Side-chain replacements in a minibinder against D-alanyl-D-alanine dipeptidase

The target is D-alanyl-D-alanine dipeptidase, an enzyme that cleaves a building block of the bacterial cell wall. Its sequence: MNEIVLMADPRVAAVPVTDCGEPLVDVRRHDALAVDSRRAEPSGAFAHLRQGVLDRLLKAQELLPDGVRLLFVEGYRPPALQRRYFDTYAGTLRAGHPNWSPQRIRVAASRYVSPPEIAPHSAGAAVDLTLVHADGRELDMGTRVNADPEESDGACCTDAAAIAPQARANRRVLGDALGAVGLVNYPTEWWHWSYGDRYWALRTGAAGALYGPRELPGPASDG

The site consists mostly of loops, with a small helical portion, and is rich in charged side chains. Facing it is a helical binder of 65 residues, which starts as: MKTLAEIVEERFDALAKALFPKELKEEMKSKLSPEGFARFRKIQDEANYRLDKMKGDLNKLIEKL

Predicted starting complex, target first:
């Protein structure tokens, strides 16, 4: 029996982390994955990922049908950026629900944007992905990556019923490849997959997470 | 004081809101058939994708500074 676990579930935060120390690496360095610019930010942080997660993506790409490739959209988010995303989304919920308590706002926001202290992207463990044809055109997945949850009427959920049959099939292609290499999906976001973070550990029954949120060293780290 | 990245983010957010204000979406929903509204949503989604790409490309230029 599969239970839908949301990021706000207290069991996620309760997972212990013993960070294995794998470096954050820039996935653009080897030209092995197609990388999209839509989530680029000036530090280049978006294109970073834990080495072990990158290695798994490369294996997953080998499992895709001929003529289909992964498109990497976003990996690592610095905790400060994750906090800004969370606060921004929580702000829109507060504006639309002025009678909700702060706790209710926080829980609702966490459905779609992880709190920074547990965020899989800030651990370098999560990646937002889609599929492209060999010519660079994205496959129809039913929504674009990071489609607004309200705008999509629930079509962002991985198992949403109200998407076209081809989009359903394409989501299955993505999920079969990523699942075969040990990543888990966040069920409200068809594009979000992770390995080794708290959410992954809870979903797989592992004793603890391999990766926790961390900072990417800034230019001043030399000094 | 705003960084270049904050200026870019602000301008693109403002542009997206100006192109697809809530009032337009509500009018299209009320006046179009379900099929027509679905097509409107695809047009909107394509536009948002292109805006995100332009923003990302500008941010890549900023990254090189």
């Amino acid at each position: 029996m599969n239970e839908i676990v949301l990021m706000a579930d207290p069991r996620v935060a309760a997972v212990p982390v013993t960070d294995c120390g794998e470096p954050l690496v820039d996935v653009r360095r080897h030209d092995a994955l197609a990388v999209d610019s839509r989530r680029a930010e000036p530090s280049g942080a978006f294109a970073h990922l834990r080495q072990g997660v990158l290695d798994r993506l490369l294996k997953a790409q080998e499992l895709l049908p001929d003529g289909v490739r992964l498109l990497f959209v976003e990996g690592y988010r610095p905790p400060a950026l994750q906090r800004r995303y969370f606060d921004t989304y929580a702000g829109t919920l507060r504006a639309g629900h002025p009678n909700w308590s702060p706790q209710r706002i926080r829980v609702a926001a966490s459905r779609y944007v992880s709190p920074p202290e547990i965020a899989p992207h800030s651990a370098g463990a999560a990646v937002d992905l889609t599929l492209v044809h060999a010519d660079g055109r994205e496959l129809d997945m039913g929504t674009r990556v990071n489609a607004d949850p309200e705008e999509s009427d629930g079509a962002c959920c991985t198992d949403a019923a109200a998407i076209a049959p081809q989009a359903r099939a394409n989501r299955r292609v993505l999920g079969d490849a990523l699942g075969a290499v040990g990543l888990v999906n966040y069920p409200t976001e068809w594009w979000h997959w992770s390995y080794g973070d708290r959410y992954w550990a809870l979903r797989t029954g592992a004793a603890g997470a391999l990766y926790g949120p961390r900072e990417l060293p800034g230019p001043a780290s030399d000094g | 004081m705003k960084t270049l990245a904050e200026i870019v983010e602000e301008r693109f957010d403002a542009l997206a809101k100006a192109l697809f204000p809530k009032e337009l979406k509500e009018e299209m929903k009320s006046k179009l058939s379900p099929e027509g509204f679905a097509r409107f949503r695809k047009i909107q989604d394509e536009a948002n994708y292109r805006l995100d790409k332009m923003k990302g490309d500008l941010n890549k230029l900023i990254e090189k500074l």

The starting binder relies mainly on helix 3, which runs from target E151 and R144 to the target loop spanning D36 to P42. All structures and binding outcomes here are computed predictions, not measurements. Each round makes one or more replacements in the baseline, the best binder so far.

Q: What does D52M, in helix 3, do to the starting design?

A: It is predicted to impair binding. Binder D52 lies against target R38 and forms a salt bridge with target R144, whereas the variant cannot be placed with confidence. A neutral methionine probably leaves those arginines without a needed countercharge.

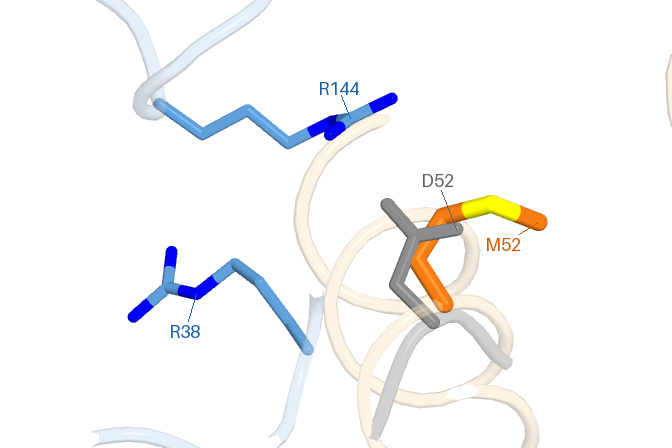
D52M overlaid on the earlier pose, with the old side chain gray, the new one orange, and target R38 and R144 blue. Throughout, dashed lines are the polar contacts of just the one model drawn; the text goes by what most predictions agree on, which may be fewer bonds.

Q: How does D45K/K53R, in the same helix, fare?

A: The modelled interface deteriorates. In the baseline, binder D45 pairs with target R144, and binder K53 with target D36. The variant has no reliable pose. Lysine could repel R144, and arginine keeps the charge at 53 while changing its shape, but the two effects are not separated.

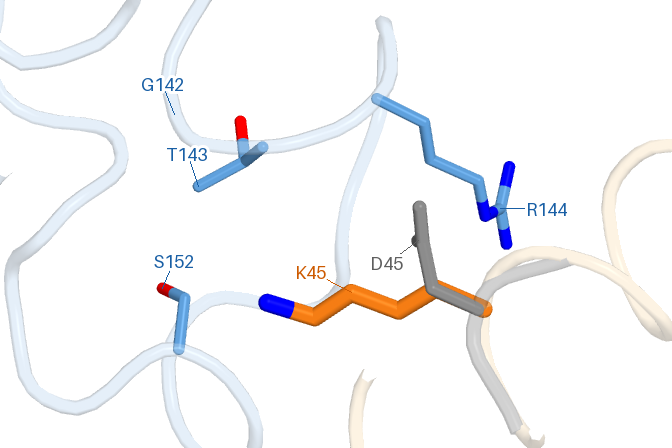
D45K on the earlier pose, beside target G142, T143, R144 and S152.

Q: What about N59M/E63G, near the end of helix 3?

A: The predicted effect is negative. Binder N59 hydrogen-bonds to the backbone of target A40, while binder E63 forms a salt bridge with target R28, and both touch target P42. The replacements remove both polar groups, and the binder's position becomes uncertain. Either loss could matter.

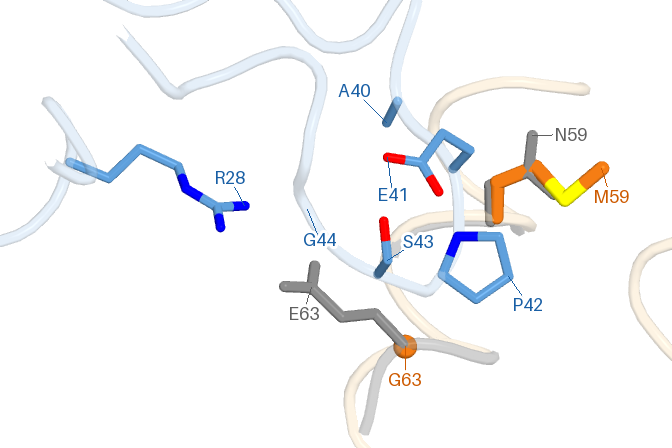
N59M/E63G with target R28 and A40 through G44.

Q: What follows from R41M/G56S, also in helix 3?

A: This variant is inferior by the score. Methionine cannot reproduce the hydrogen bond from binder R41 to the backbone of target E151, and serine adds bulk where binder G56 grazes target S37 and A40. Without a dependable pose, the cause stays open.

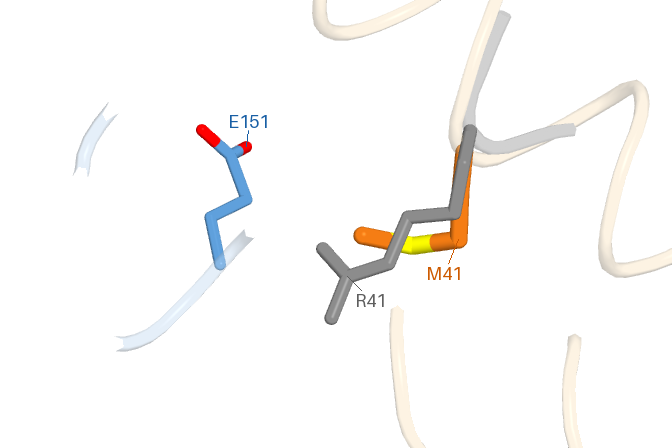
R41M superimposed on the earlier pose, near target E151.

Q: Suppose the middle of helix 3 receives Y49Q/D52E?

A: The design is predicted to bind worse, and its placement is unresolved. Binder Y49 and D52 both rest against target R38. Glutamine gives up the aromatic face, while glutamate keeps the charge but extends it, possibly spoiling the salt bridge to target R144.

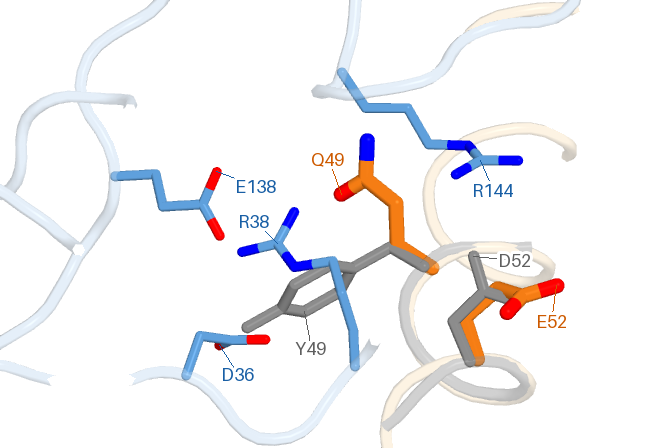
Y49Q/D52E on the earlier pose, with target D36, R38, E138 and R144.

Q: What happens with N59Q alone?

A: The modelled interface deteriorates, leaving no trustworthy pose. Glutamine retains the amide of asparagine but is one carbon longer. This suggests that the bond to the target A40 backbone, or the fit against target E41 and P42, depends on length.

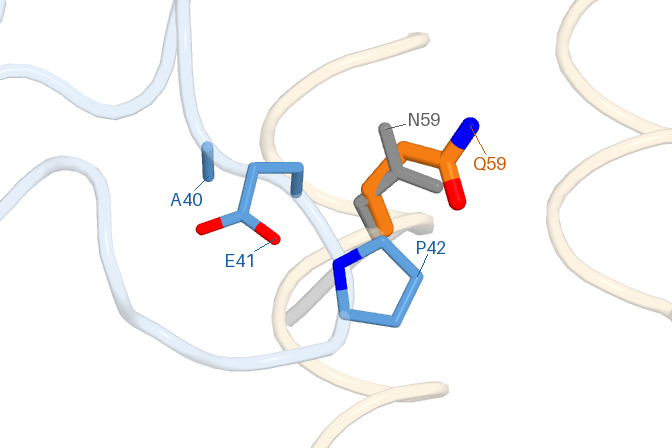
N59Q laid over the earlier pose, beside target A40, E41 and P42.

Q: And G56M, a helical turn away?

A: It is predicted to impair binding. Glycine only brushes target S37 and A40, and with methionine no convincing arrangement emerges. The helix may pass too close to this loop to admit a long side chain.

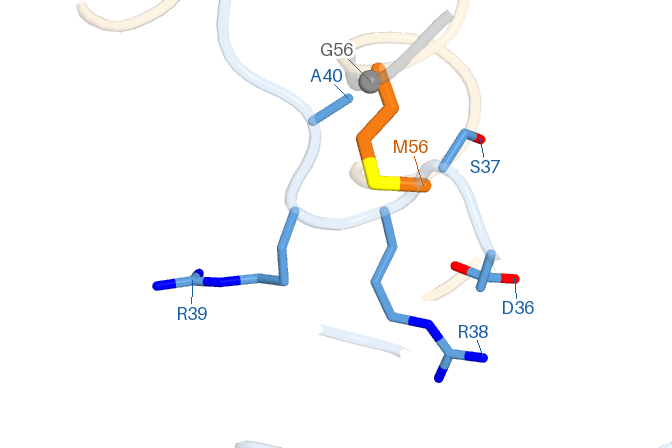
G56M on the earlier pose, facing target D36 through A40.

Q: How does Q44R/E63G, at widely separated points of helix 3, compare with the start?

A: It is predicted to bind far better, and both replacements enter the baseline. Binder Q44 hydrogen-bonds to target E151, in the helical part of the site; R44 bonds to that residue's backbone and also lies against it. Binder G63 gives up the salt bridge to target R28 and scarcely reaches target P42. Elsewhere, binder K22 gains a salt bridge to target E150. A long, positive arginine plausibly suits this acidic patch, though the gain belongs to the pair.

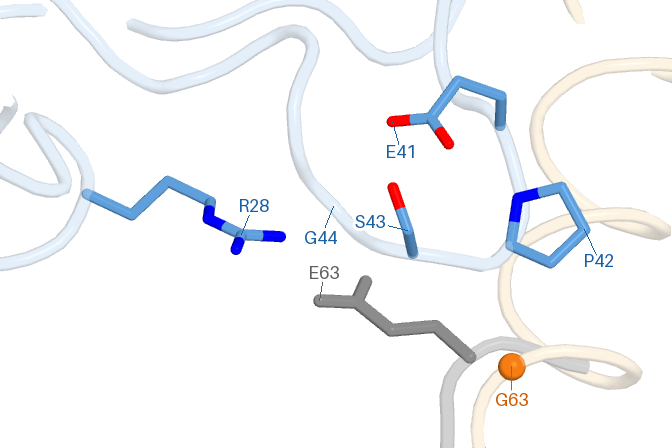
E63G with target R28 and E41 through G44.

Q: From this baseline, what does I7Q/R44K do?

A: The predicted effect is negative. Binder position 7, in helix 1, makes no consistent target contact before or after. Binder K44 forms a salt bridge with target E151 in place of arginine's backbone bond and packing. Charge alone may be insufficient here, although I7Q could also disturb the binder's fold.

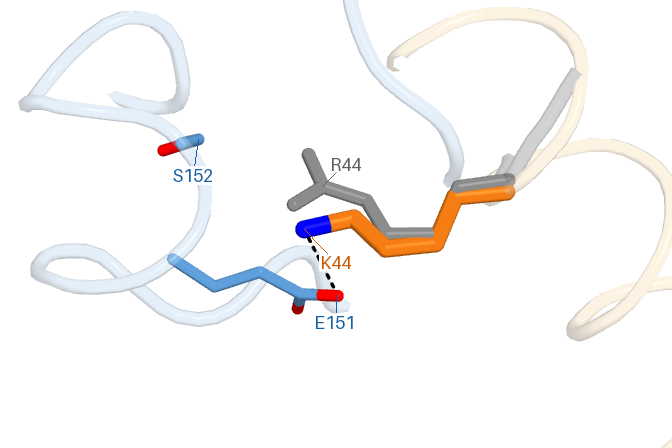
R44K beside target E151 and S152.

Q: What comes of R41E/K53I?

A: The design is far inferior by the score, with no settled pose. In the baseline, binder R41 only skims target S152 and D153, while binder K53 engages the target loop through a salt bridge to D36, a hydrogen bond to S37 and packing against R38. Isoleucine cannot make those polar links, and glutamate may be repelled by D153.

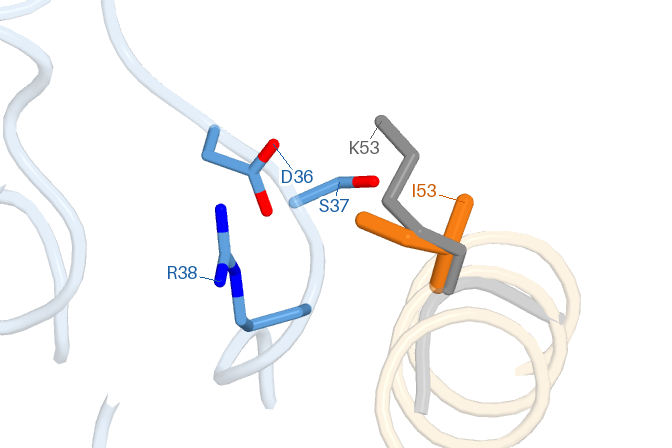
K53I overlaid on the earlier pose, with target D36, S37 and R38.

Q: Turning to helix 2, what is the effect of K22G?

A: The modelled interface deteriorates sharply. Binder K22 leans on target E150 and pairs with its charge, and the glycine variant cannot be positioned reliably. Losing that attraction is one likely cause, and glycine's tendency to destabilize helices is another.

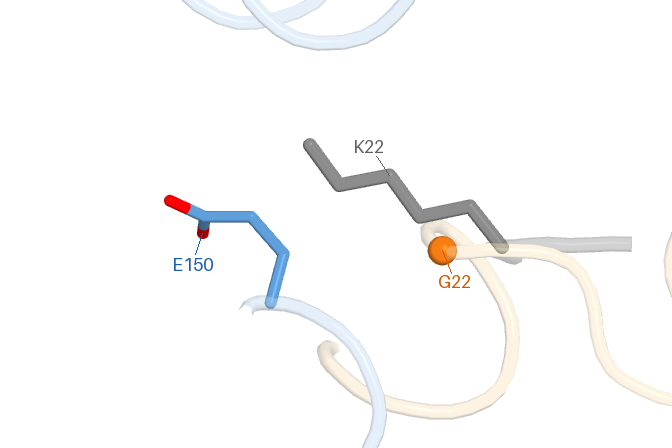
K22G next to target E150.

Q: How does R44H perform?

A: It is predicted to bind far worse. Histidine hardly reaches target E151, so arginine's backbone bond and packing disappear. Binder K25 also loses its hydrogen bond to the target E150 backbone and its salt bridge with target D153. This single replacement suggests that arginine helps hold the neighboring helix against the acidic patch too.

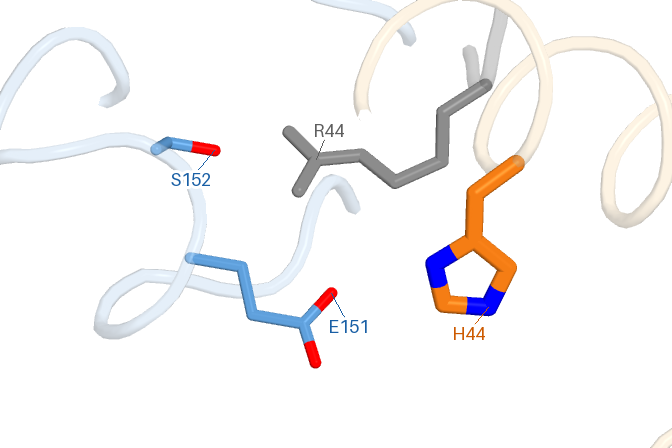
R44H with target E151 and S152.

Q: What if the replacements are R44L/K53M?

A: The predicted effect is strongly negative, and the pose is uncertain. Neither new side chain can supply the baseline's hydrogen bonds to target E151 and S37, or its salt bridge to target D36. Hydrocarbon packing probably compensates poorly on so polar a surface, though each position's share is unknown.

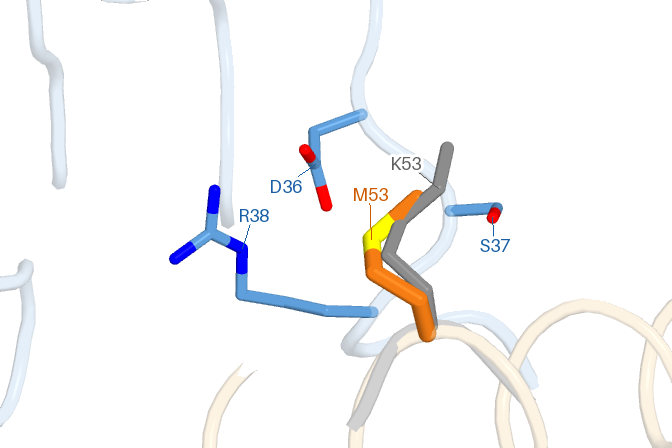
K53M facing target D36, S37 and R38.

Q: Where does K53Y/G56I rank?

A: It is far inferior by the score. Tyrosine removes the charge that pairs with target D36, and isoleucine puts a branched side chain near target S37 and A40. Crowding is plausible, but there is no reliable pose to confirm it.

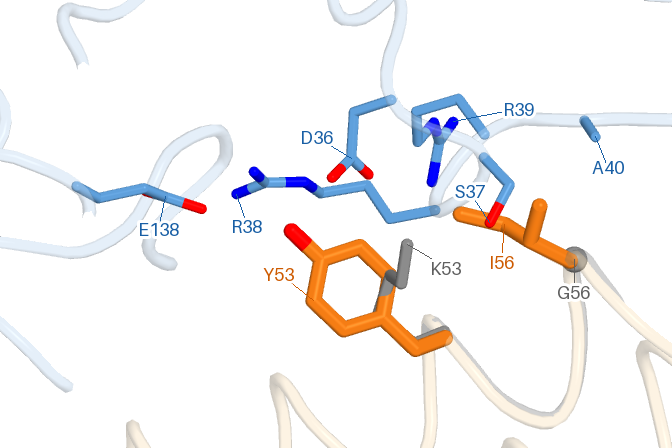
K53Y/G56I on the earlier pose, with target D36 through A40 and E138.

Q: What does K60L, toward the end of helix 3, do?

A: The modelled interface improves, and L60 joins the baseline. Both lysine and leucine rest on target A40, while elsewhere binder K53 stops packing against target R38. Leucine may better match alanine's nonpolar methyl group, but the contacts alone do not explain the gain.

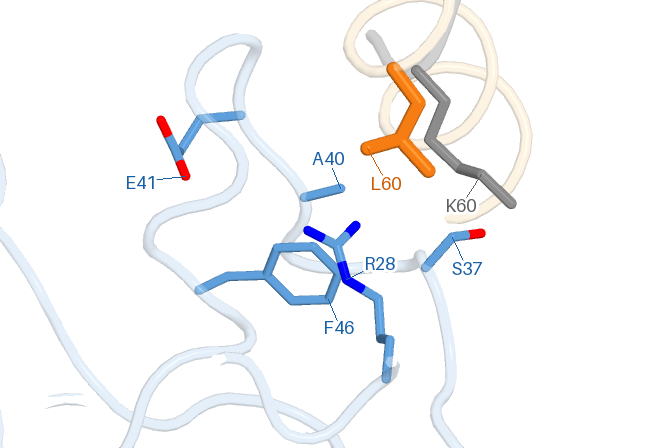
K60L among target R28, S37, A40, E41 and F46.

Q: How does E9R/K53Y compare with that baseline?

A: It is predicted to impair binding severely, and the binder has no clear placement. Binder E9, in helix 1, has no lasting target contact, whereas binder K53 hydrogen-bonds to target S37. Suspicion falls on tyrosine, since every variant replacing K53 fares worse, yet each of them carries another replacement.

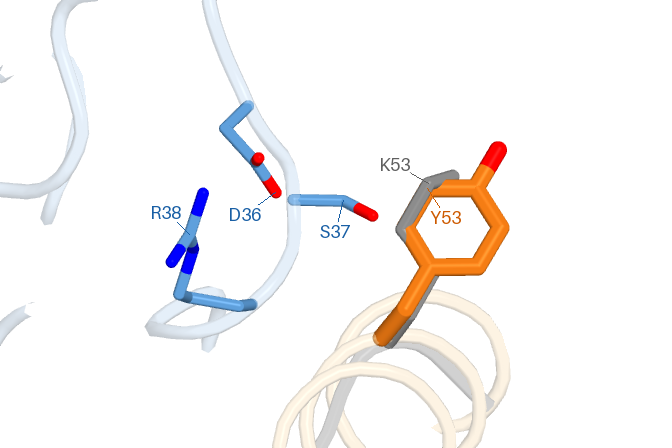
K53Y beside target D36, S37 and R38.

The best design overall carries Q44R/K60L/E63G and is predicted to bind far better than the start, with a confidently modelled interface. Its sequence: MKTLAEIVEERFDALAKALFPKELKEEMKSKLSPEGFARFRKIRDEANYRLDKMKGDLNLLIGKL

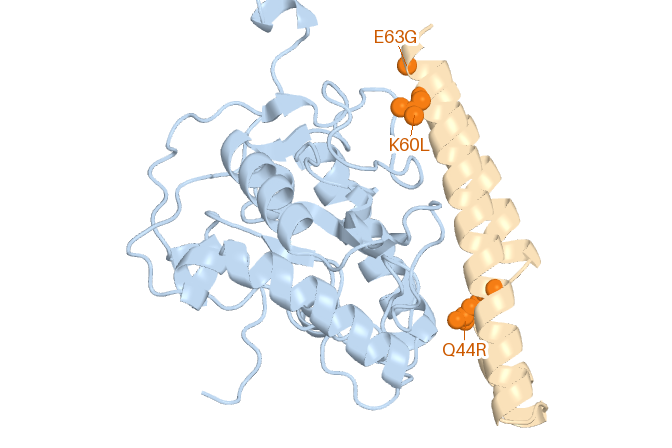
The whole final complex, with the target pale blue, the binder pale orange, and side chains that differ from the start as orange spheres.

At the target's acidic patch of E150, E151 and D153, the predictions favor long, positive binder side chains: arginine at 44, supported by lysines at 25 and 29. Lysine is also strongly preferred to glycine at binder position 22, although it is not among the final design's contacts. Opposite target R38 and R144, the favored binder keeps aspartates at 45 and 52 and tyrosine at 49, with the most direct evidence for D52.

Along the target loop from S37 to P42, the predictions favor hydrogen bonds from binder K53, D57 and the short amide N59, glycine at 56, and nonpolar contacts from binder A5, L60 and I62. The salt bridge from binder position 63 appears dispensable, at least alongside R44. The predictions argue against bulk at 56, a longer amide at 59, histidine at 44, and nonpolar replacements for the binder side chains that hydrogen-bond or pair charges with the target in the final design.